An arginine stood out on the helical side of this site, sharing a helix with an aspartate beside a mostly hydrophobic patch and an exposed β-strand edge. The target was a condensation domain-containing protein from Rhodococcus, possibly just one domain of it, and the binder was a 65-residue minibinder. All structures and binding effects described here were computed predictions, and none was measured.

Target sequence: MPLSLAQQRMWFLNRLEPHSAVNNIPVAIRLSGRLDTNALQAAVSDVVKRHESLRTVYPEIDGVGYQQVLPAADAVVEVRPEIVDADEVPARVAEAVTTGFDVTQQVPIRVRLFSVAPDEHVLVVVVHHISADGYSM

Starting binder: MKKFVYNVGDLRLEIYIYKDDDDKTRRIINIYPKNGSRYDLIAEEGEDAEDLAIEILERLAKKLK

In the starting model, the binder's fourth strand paired with the target's strand at Arg30 and Ser32. The binder's helix covered the target's Val27, Ile29, Val44 and Val47, and formed salt bridges with its Asp46 and Arg50. Each candidate was built on, and compared with, the best design up to that point, called the parent sequence.

## Candidate 1: strand and helix end

With Leu41→Ile/Leu64→Glu, the modelled interface improved. On the binder's strand, Leu41 had touched the target's Val27 and Ile29, while Ile41 touched only Val27. At the helix end, Glu64 kept leucine's packing against the target's Asp36 and added a hydrogen bond to its backbone. The binder's Ile42 also gained contact with the target's Ala28 and Arg30, and the binder's Ala43 made a backbone hydrogen bond to Ala28.

Isoleucine's preference for strands and glutamate's new bond could each have helped, but their effects were not separated. Both changes entered the parent sequence.

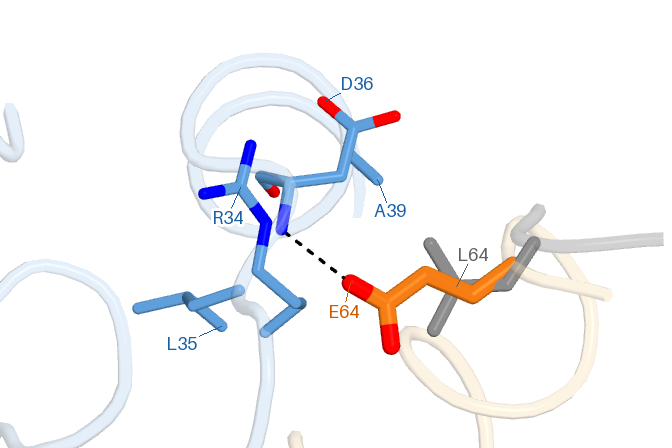
Leu64→Glu near the target's Arg34, Leu35, Asp36 and Ala39, with the old side chain gray, the new one orange and target residues blue. Throughout, dashed lines are the polar contacts of just the one model drawn; the description keeps to bonds found in a majority of the models.

## Candidate 2: position 52

Leu52→Lys had a strongly negative predicted effect. The leucine, early in the binder's helix, had rested against the target's Leu54, and with lysine no reliable docking emerged. Putting a charge against this hydrophobic surface was probably too costly.

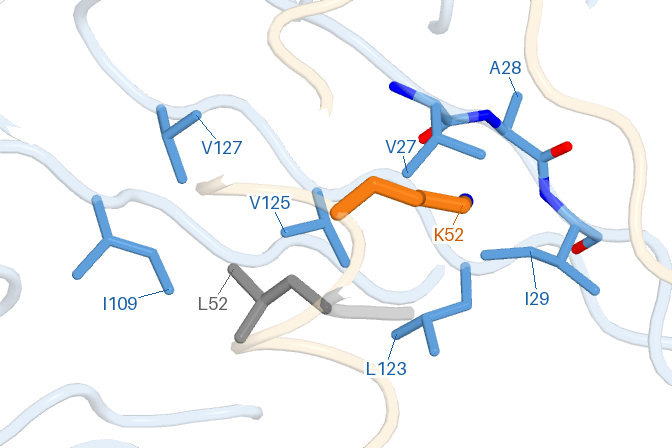
Leu52→Lys overlaid on the parent's pose, near the target's Val27, Ile29, Val125 and Val127.

## Candidate 3: position 49

The modelled interface deteriorated with Ala49→Tyr. This binder loop alanine had nestled against the target's Ile25 and Val27. Tyrosine kept Ile25 and reached the target's Val127 and Ala132, but left Val27. The binder also lost Ile42's contact with the target's Arg30, Ala43's bond to Ala28 and Glu45's packing on Pro26, suggesting that the ring displaced the neighbouring strand.

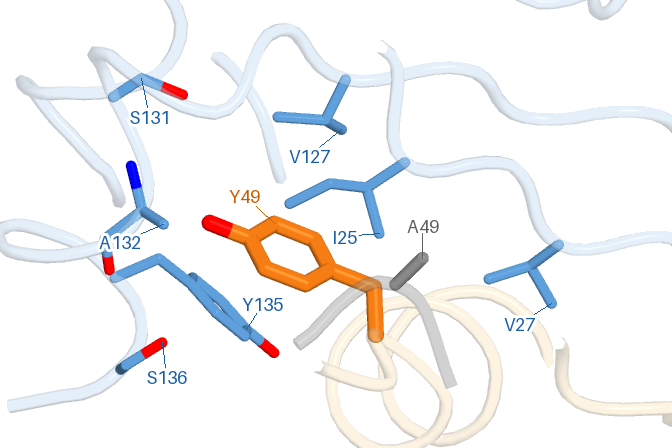
Ala49→Tyr with the target's Ile25, Val27, Val127 and Ala132.

## Candidate 4: positions 42 and 56

Ile42→Leu/Ile56→Met made the modelled interface deteriorate sharply. On the binder's strand, Leu42 retained the backbone bond and packing with the target's Ala28 but lost Arg30. In the helix, Met56 kept the target's Val44 and Val47 and added Val125. Meanwhile, the binder's Ala43, Glu45 and Ala53 lost contacts with the target's Ala28, Pro26 and Val27, respectively. Both replacements were still hydrophobic, so shape was the likely problem, though either could have been responsible.

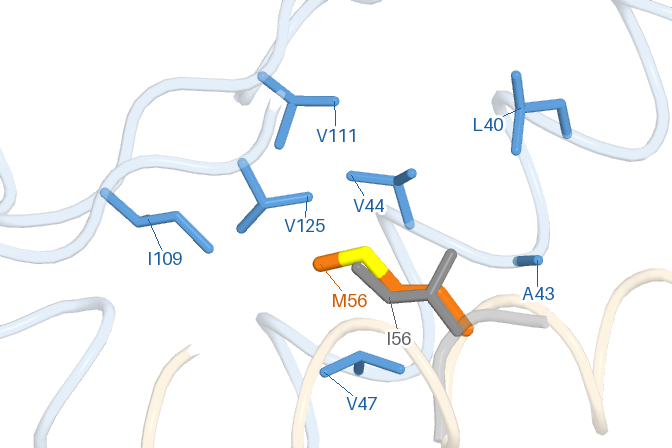
Ile56→Met among the target's Leu40, Val44, Val47 and Val125.

## Candidate 5: position 40

For Asp40→Met, the predicted effect was negative. Both residues made the binder strand's backbone hydrogen bond to the target's Arg30, and methionine also packed against that arginine. However, the binder's Ile42 lost its packing on Ala28 and Arg30, and its Ala43 lost the bond to Ala28. Methionine may have competed with Ile42 for room, trading one local contact for a looser strand.

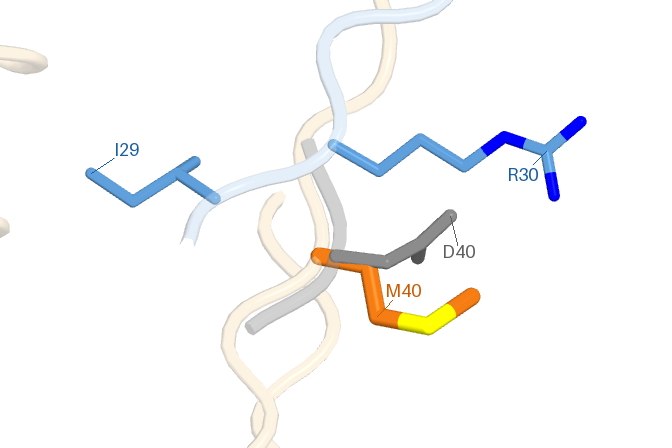
Asp40→Met beside the target's Ile29 and Arg30.

## Candidate 6: positions 49 and 57

Ala49→His/Leu57→Gln was strongly negative in the prediction. In the starting model, the binder's loop residue Ala49 had touched the target's Ile25 and Val27, and its helical Leu57 had touched Ile29. The candidate had no dependable placement on the target. Added bulk in the loop, or polar groups facing hydrophobic ones at either position, could have caused this.

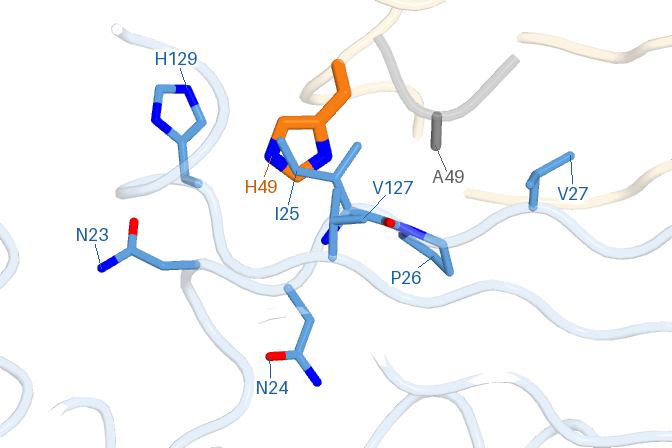
Ala49→His superimposed on the parent's pose, near the target's Ile25, Pro26, Val27 and Val127.

## Candidate 7: positions 44 and 53

A large deterioration of the modelled interface followed Glu44→Arg/Ala53→Pro. The binder's strand residue Glu44 had leaned on the target's Val27, and its helical Ala53 on Val27 and Ile29. Afterwards, the binding arrangement was uncertain. Proline disrupts helical hydrogen bonding, making it a natural suspect, but the simultaneous charge reversal could not be excluded.

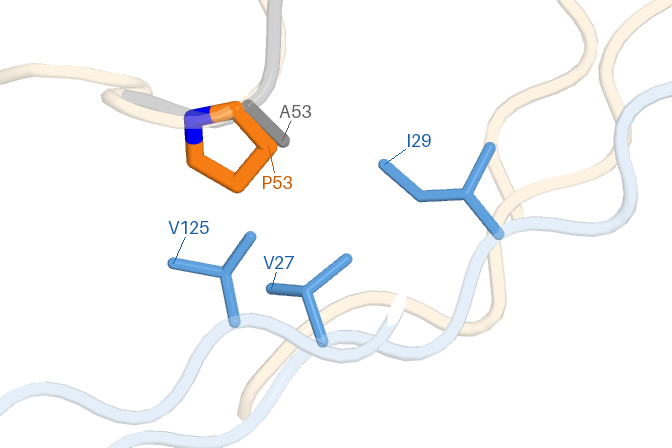
Ala53→Pro facing the target's Val27, Ile29 and Val125.

## Candidate 8: positions 51 and 52

The predicted effect of Asp51→Ser/Leu52→Phe was strongly negative. Neither residue at binder position 51 consistently touched the target. Phe52 kept the target's Leu54 and added His51, and the binder's Ile41 regained Ile29, but its Ala53 lost Val27. The larger ring may have shifted the helix, or removing aspartate may have destabilized the helix's first turn.

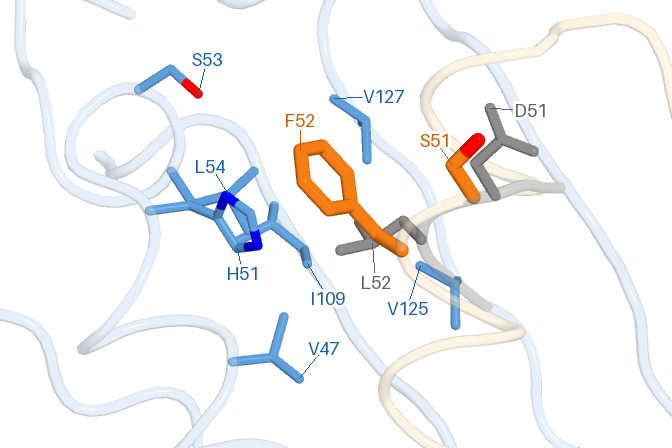
Asp51→Ser/Leu52→Phe near the target's Val47, His51 and Leu54.

## Candidate 9: position 44

Glu44→Val left the modelled interface essentially unchanged. The binder's new valine packed against the target's Val27 just as glutamate had, suggesting that this strand contact needed some side-chain carbon but no negative charge. The parent sequence kept glutamate.

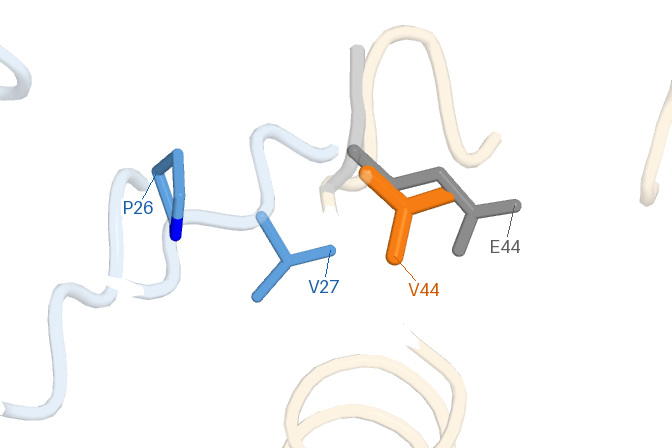
Glu44→Val beside the target's Pro26 and Val27.

## Candidate 10: position 53

With Ala53→Lys alone, the modelled interface deteriorated severely. The binder's alanine had fitted against the target's Val27 and Ile29, whereas the lysine variant could not be docked with confidence. Lysine suits helices, so its length and charge in a tight hydrophobic space were the likelier causes.

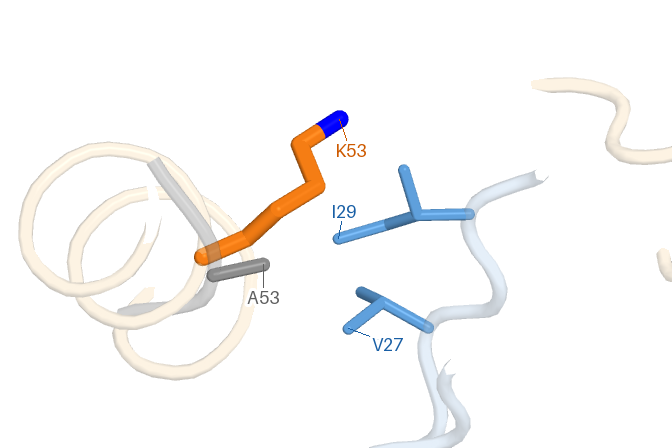
Ala53→Lys opposite the target's Val27 and Ile29.

## Candidate 11: position 63

Lys63→Tyr had a roughly neutral predicted effect. Near the end of the binder's helix, tyrosine preserved lysine's packing on the target's Ala39, Ala42 and Ala43. The salt bridge to the target's Asp46 disappeared, as did the packing of the binder's Arg59 on that aspartate. Covering the alanines apparently sufficed, but the change was not retained.

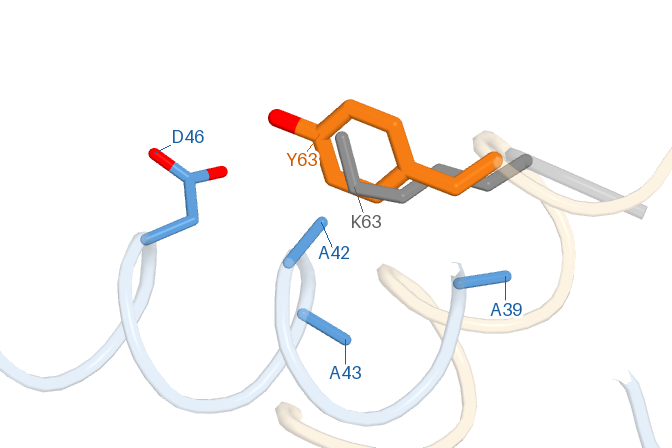
Lys63→Tyr over the target's Ala39, Ala42, Ala43 and Asp46.

## Candidate 12: position 56

Ile56→Tyr brought a steep deterioration in the modelled interface. The isoleucine had sat in the middle of the binder's helix against the target's Val44 and Val47, and tyrosine yielded no trustworthy complex. A rigid ring with a hydroxyl group was probably too large and too polar for that space.

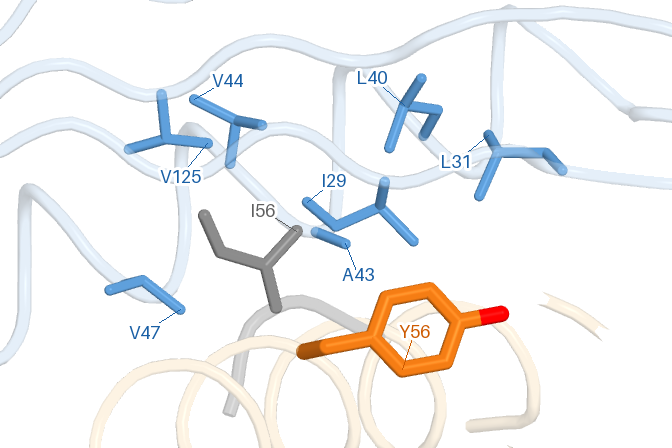
Ile56→Tyr laid over the parent's pose, among the target's Ile29, Leu40, Val44 and Val47.

## Candidate 13: position 64

The prediction for Glu64→Ile was strongly negative. The binder's glutamate had packed on the target's Asp36 and hydrogen-bonded to its backbone, and without it the docking became unreliable. Isoleucine's side chain could not make that bond. Yet the starting design had docked with leucine here, so isoleucine's branching close to the helix backbone may also have mattered.

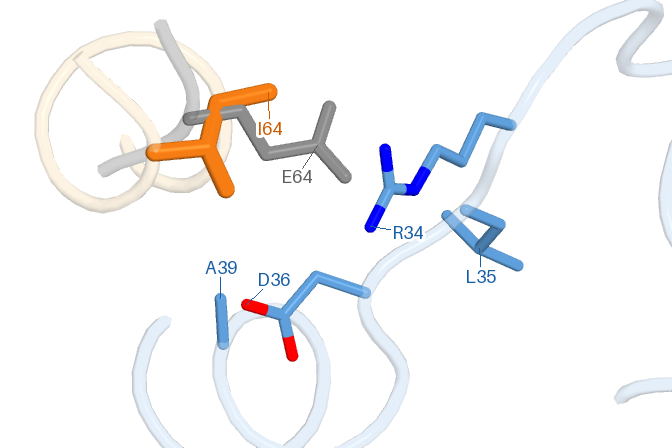
Glu64→Ile near the target's Arg34, Leu35, Asp36 and Ala39.

## Candidate 14: position 42

After Ile42→Ala, the modelled interface deteriorated greatly. The binder's isoleucine had made a backbone bond to the target's Ala28 and packed on Ala28 and Arg30, while alanine only grazed Val27 and Ala28. The binder's Ala43 also lost its bond to Ala28, and its Glu45 slipped off Pro26. A branched, strand-favoring side chain seemed to help hold this stretch in place.

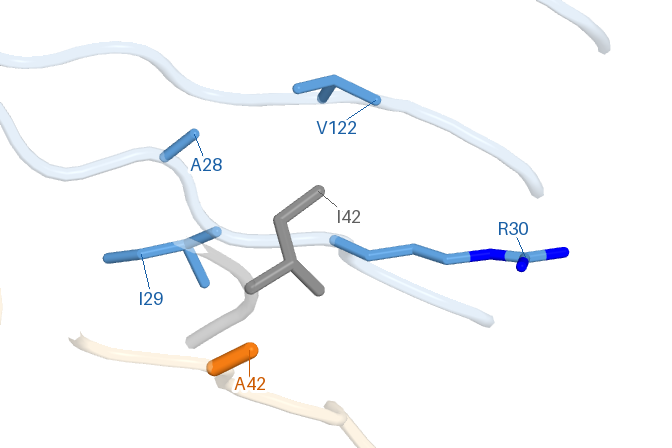
Ile42→Ala beside the target's Ala28, Ile29 and Arg30.

## Candidate 15: positions 44 and 45

Glu44→Lys/Glu45→Pro had a large negative predicted effect. Where the binder's strand turned into a loop, Lys44 gave up the target's Val27 and scarcely reached Pro26. Glu45 had packed on Pro26 and bonded to its backbone, whereas Pro45 only packed on Val27. The binder's Ala43 lost its bond to Ala28 too. Proline's missing amide hydrogen could explain the frayed pairing, although lysine may have contributed.

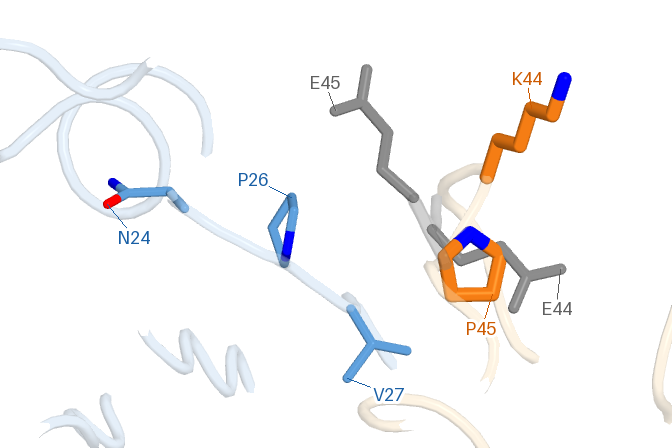
Glu44→Lys/Glu45→Pro near the target's Asn24, Pro26 and Val27.

## Candidate 16: position 59

The modelled interface held about steady with Arg59→Glu. The arginine on the binder's helix had formed a salt bridge with the target's Asp46 while lying near the like-charged Arg50. Glutamate did the reverse, pairing with Arg50 and lying near Asp46, and both touched the target's Ala43. One attraction and one repulsion apparently replaced another such pair. Arginine stayed in the parent sequence.

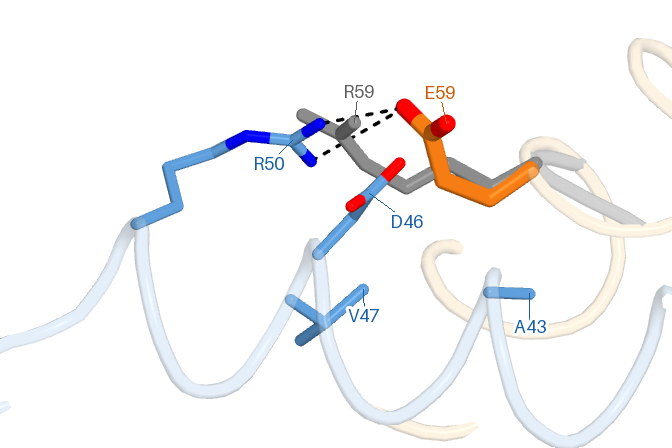
Arg59→Glu near the target's Ala43, Asp46, Val47 and Arg50.

## Candidate 17: position 37

Ser37→Asn had a positive predicted effect. In the loop before the binder's pairing strand, serine had only brushed the target's Ser32, Gly33 and Arg34. Asparagine packed on Ser32 and Gly33 and hydrogen-bonded to the backbone of Arg34. Its longer polar side chain probably secured this end of the strand, outweighing the lost contact between the binder's Ile42 and the target's Arg30. The change joined the parent sequence.

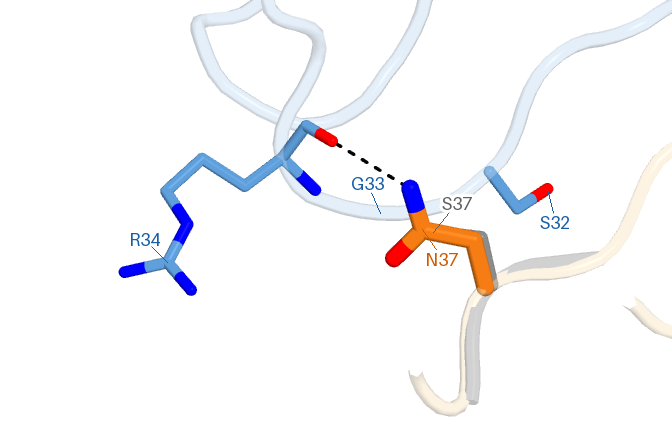
Ser37→Asn beside the target's Ser32, Gly33 and Arg34.

## Candidate 18: position 17

With Ile17→Thr, the modelled interface deteriorated. Neither residue, on the binder's second strand, made lasting contact with the target, and the binder's Leu57 even gained packing on the target's Ile29. The contacts did not explain the result, though threonine may have weakened the binder's own fold.

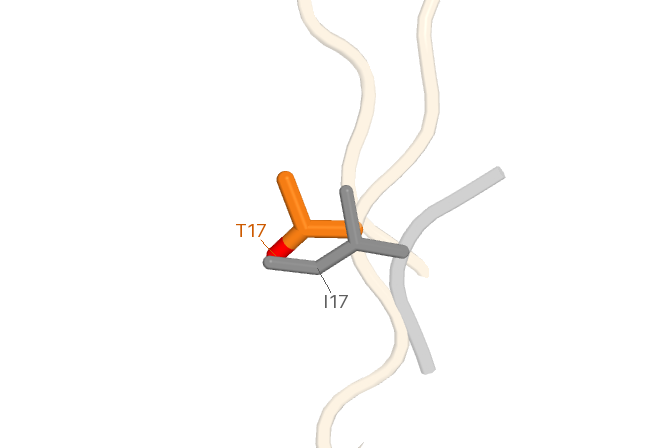
Ile17→Thr, with no target residue close enough to be drawn.

## What the predictions favored

Candidate 17 was the best overall, carrying Ser37→Asn/Leu41→Ile/Leu64→Glu. Its interface was confidently modelled and greatly improved over the starting one.

Final binder: MKKFVYNVGDLRLEIYIYKDDDDKTRRIINIYPKNGNRYDIIAEEGEDAEDLAIEILERLAKKEK

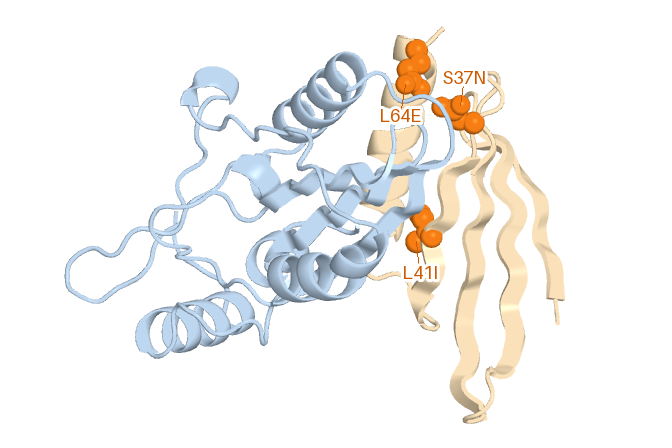
The final complex, with the target pale blue, the binder pale orange and side chains differing from the start shown as orange spheres.

The predictions favored a binder strand paired with the target's edge, with Arg38 and Asp40 bonding to the target's Ser32 and Arg30, and Tyr39 and Ile41 covering its Leu31 and Ile29. Isoleucine was preferred at binder position 42, although its contacts varied between models.

Against the target's hydrophobic patch, they favored closely fitted nonpolar binder residues: small alanines at 49 and 53, Leu52 and Ile56 for the target's Leu54, Val44 and Val47, and Leu60 for its Leu35, Ala39 and Leu40. At the rim, the best design used Asn37 and Glu64 to hydrogen-bond to the target's loop backbone, and Glu55 to engage its Arg50 and His51. Binder positions 44, 59 and 63 each accepted a very different side chain without predicted gain.

The predictions argued against charges at binder positions 52 and 53, rings at 49 and 56, methionine at 40, isoleucine at 64 and threonine at 17. Prolines at 45 and 53 were also suspect, though tried only alongside other changes. Extra contacts from a larger side chain repeatedly failed to help when neighbouring contacts were lost.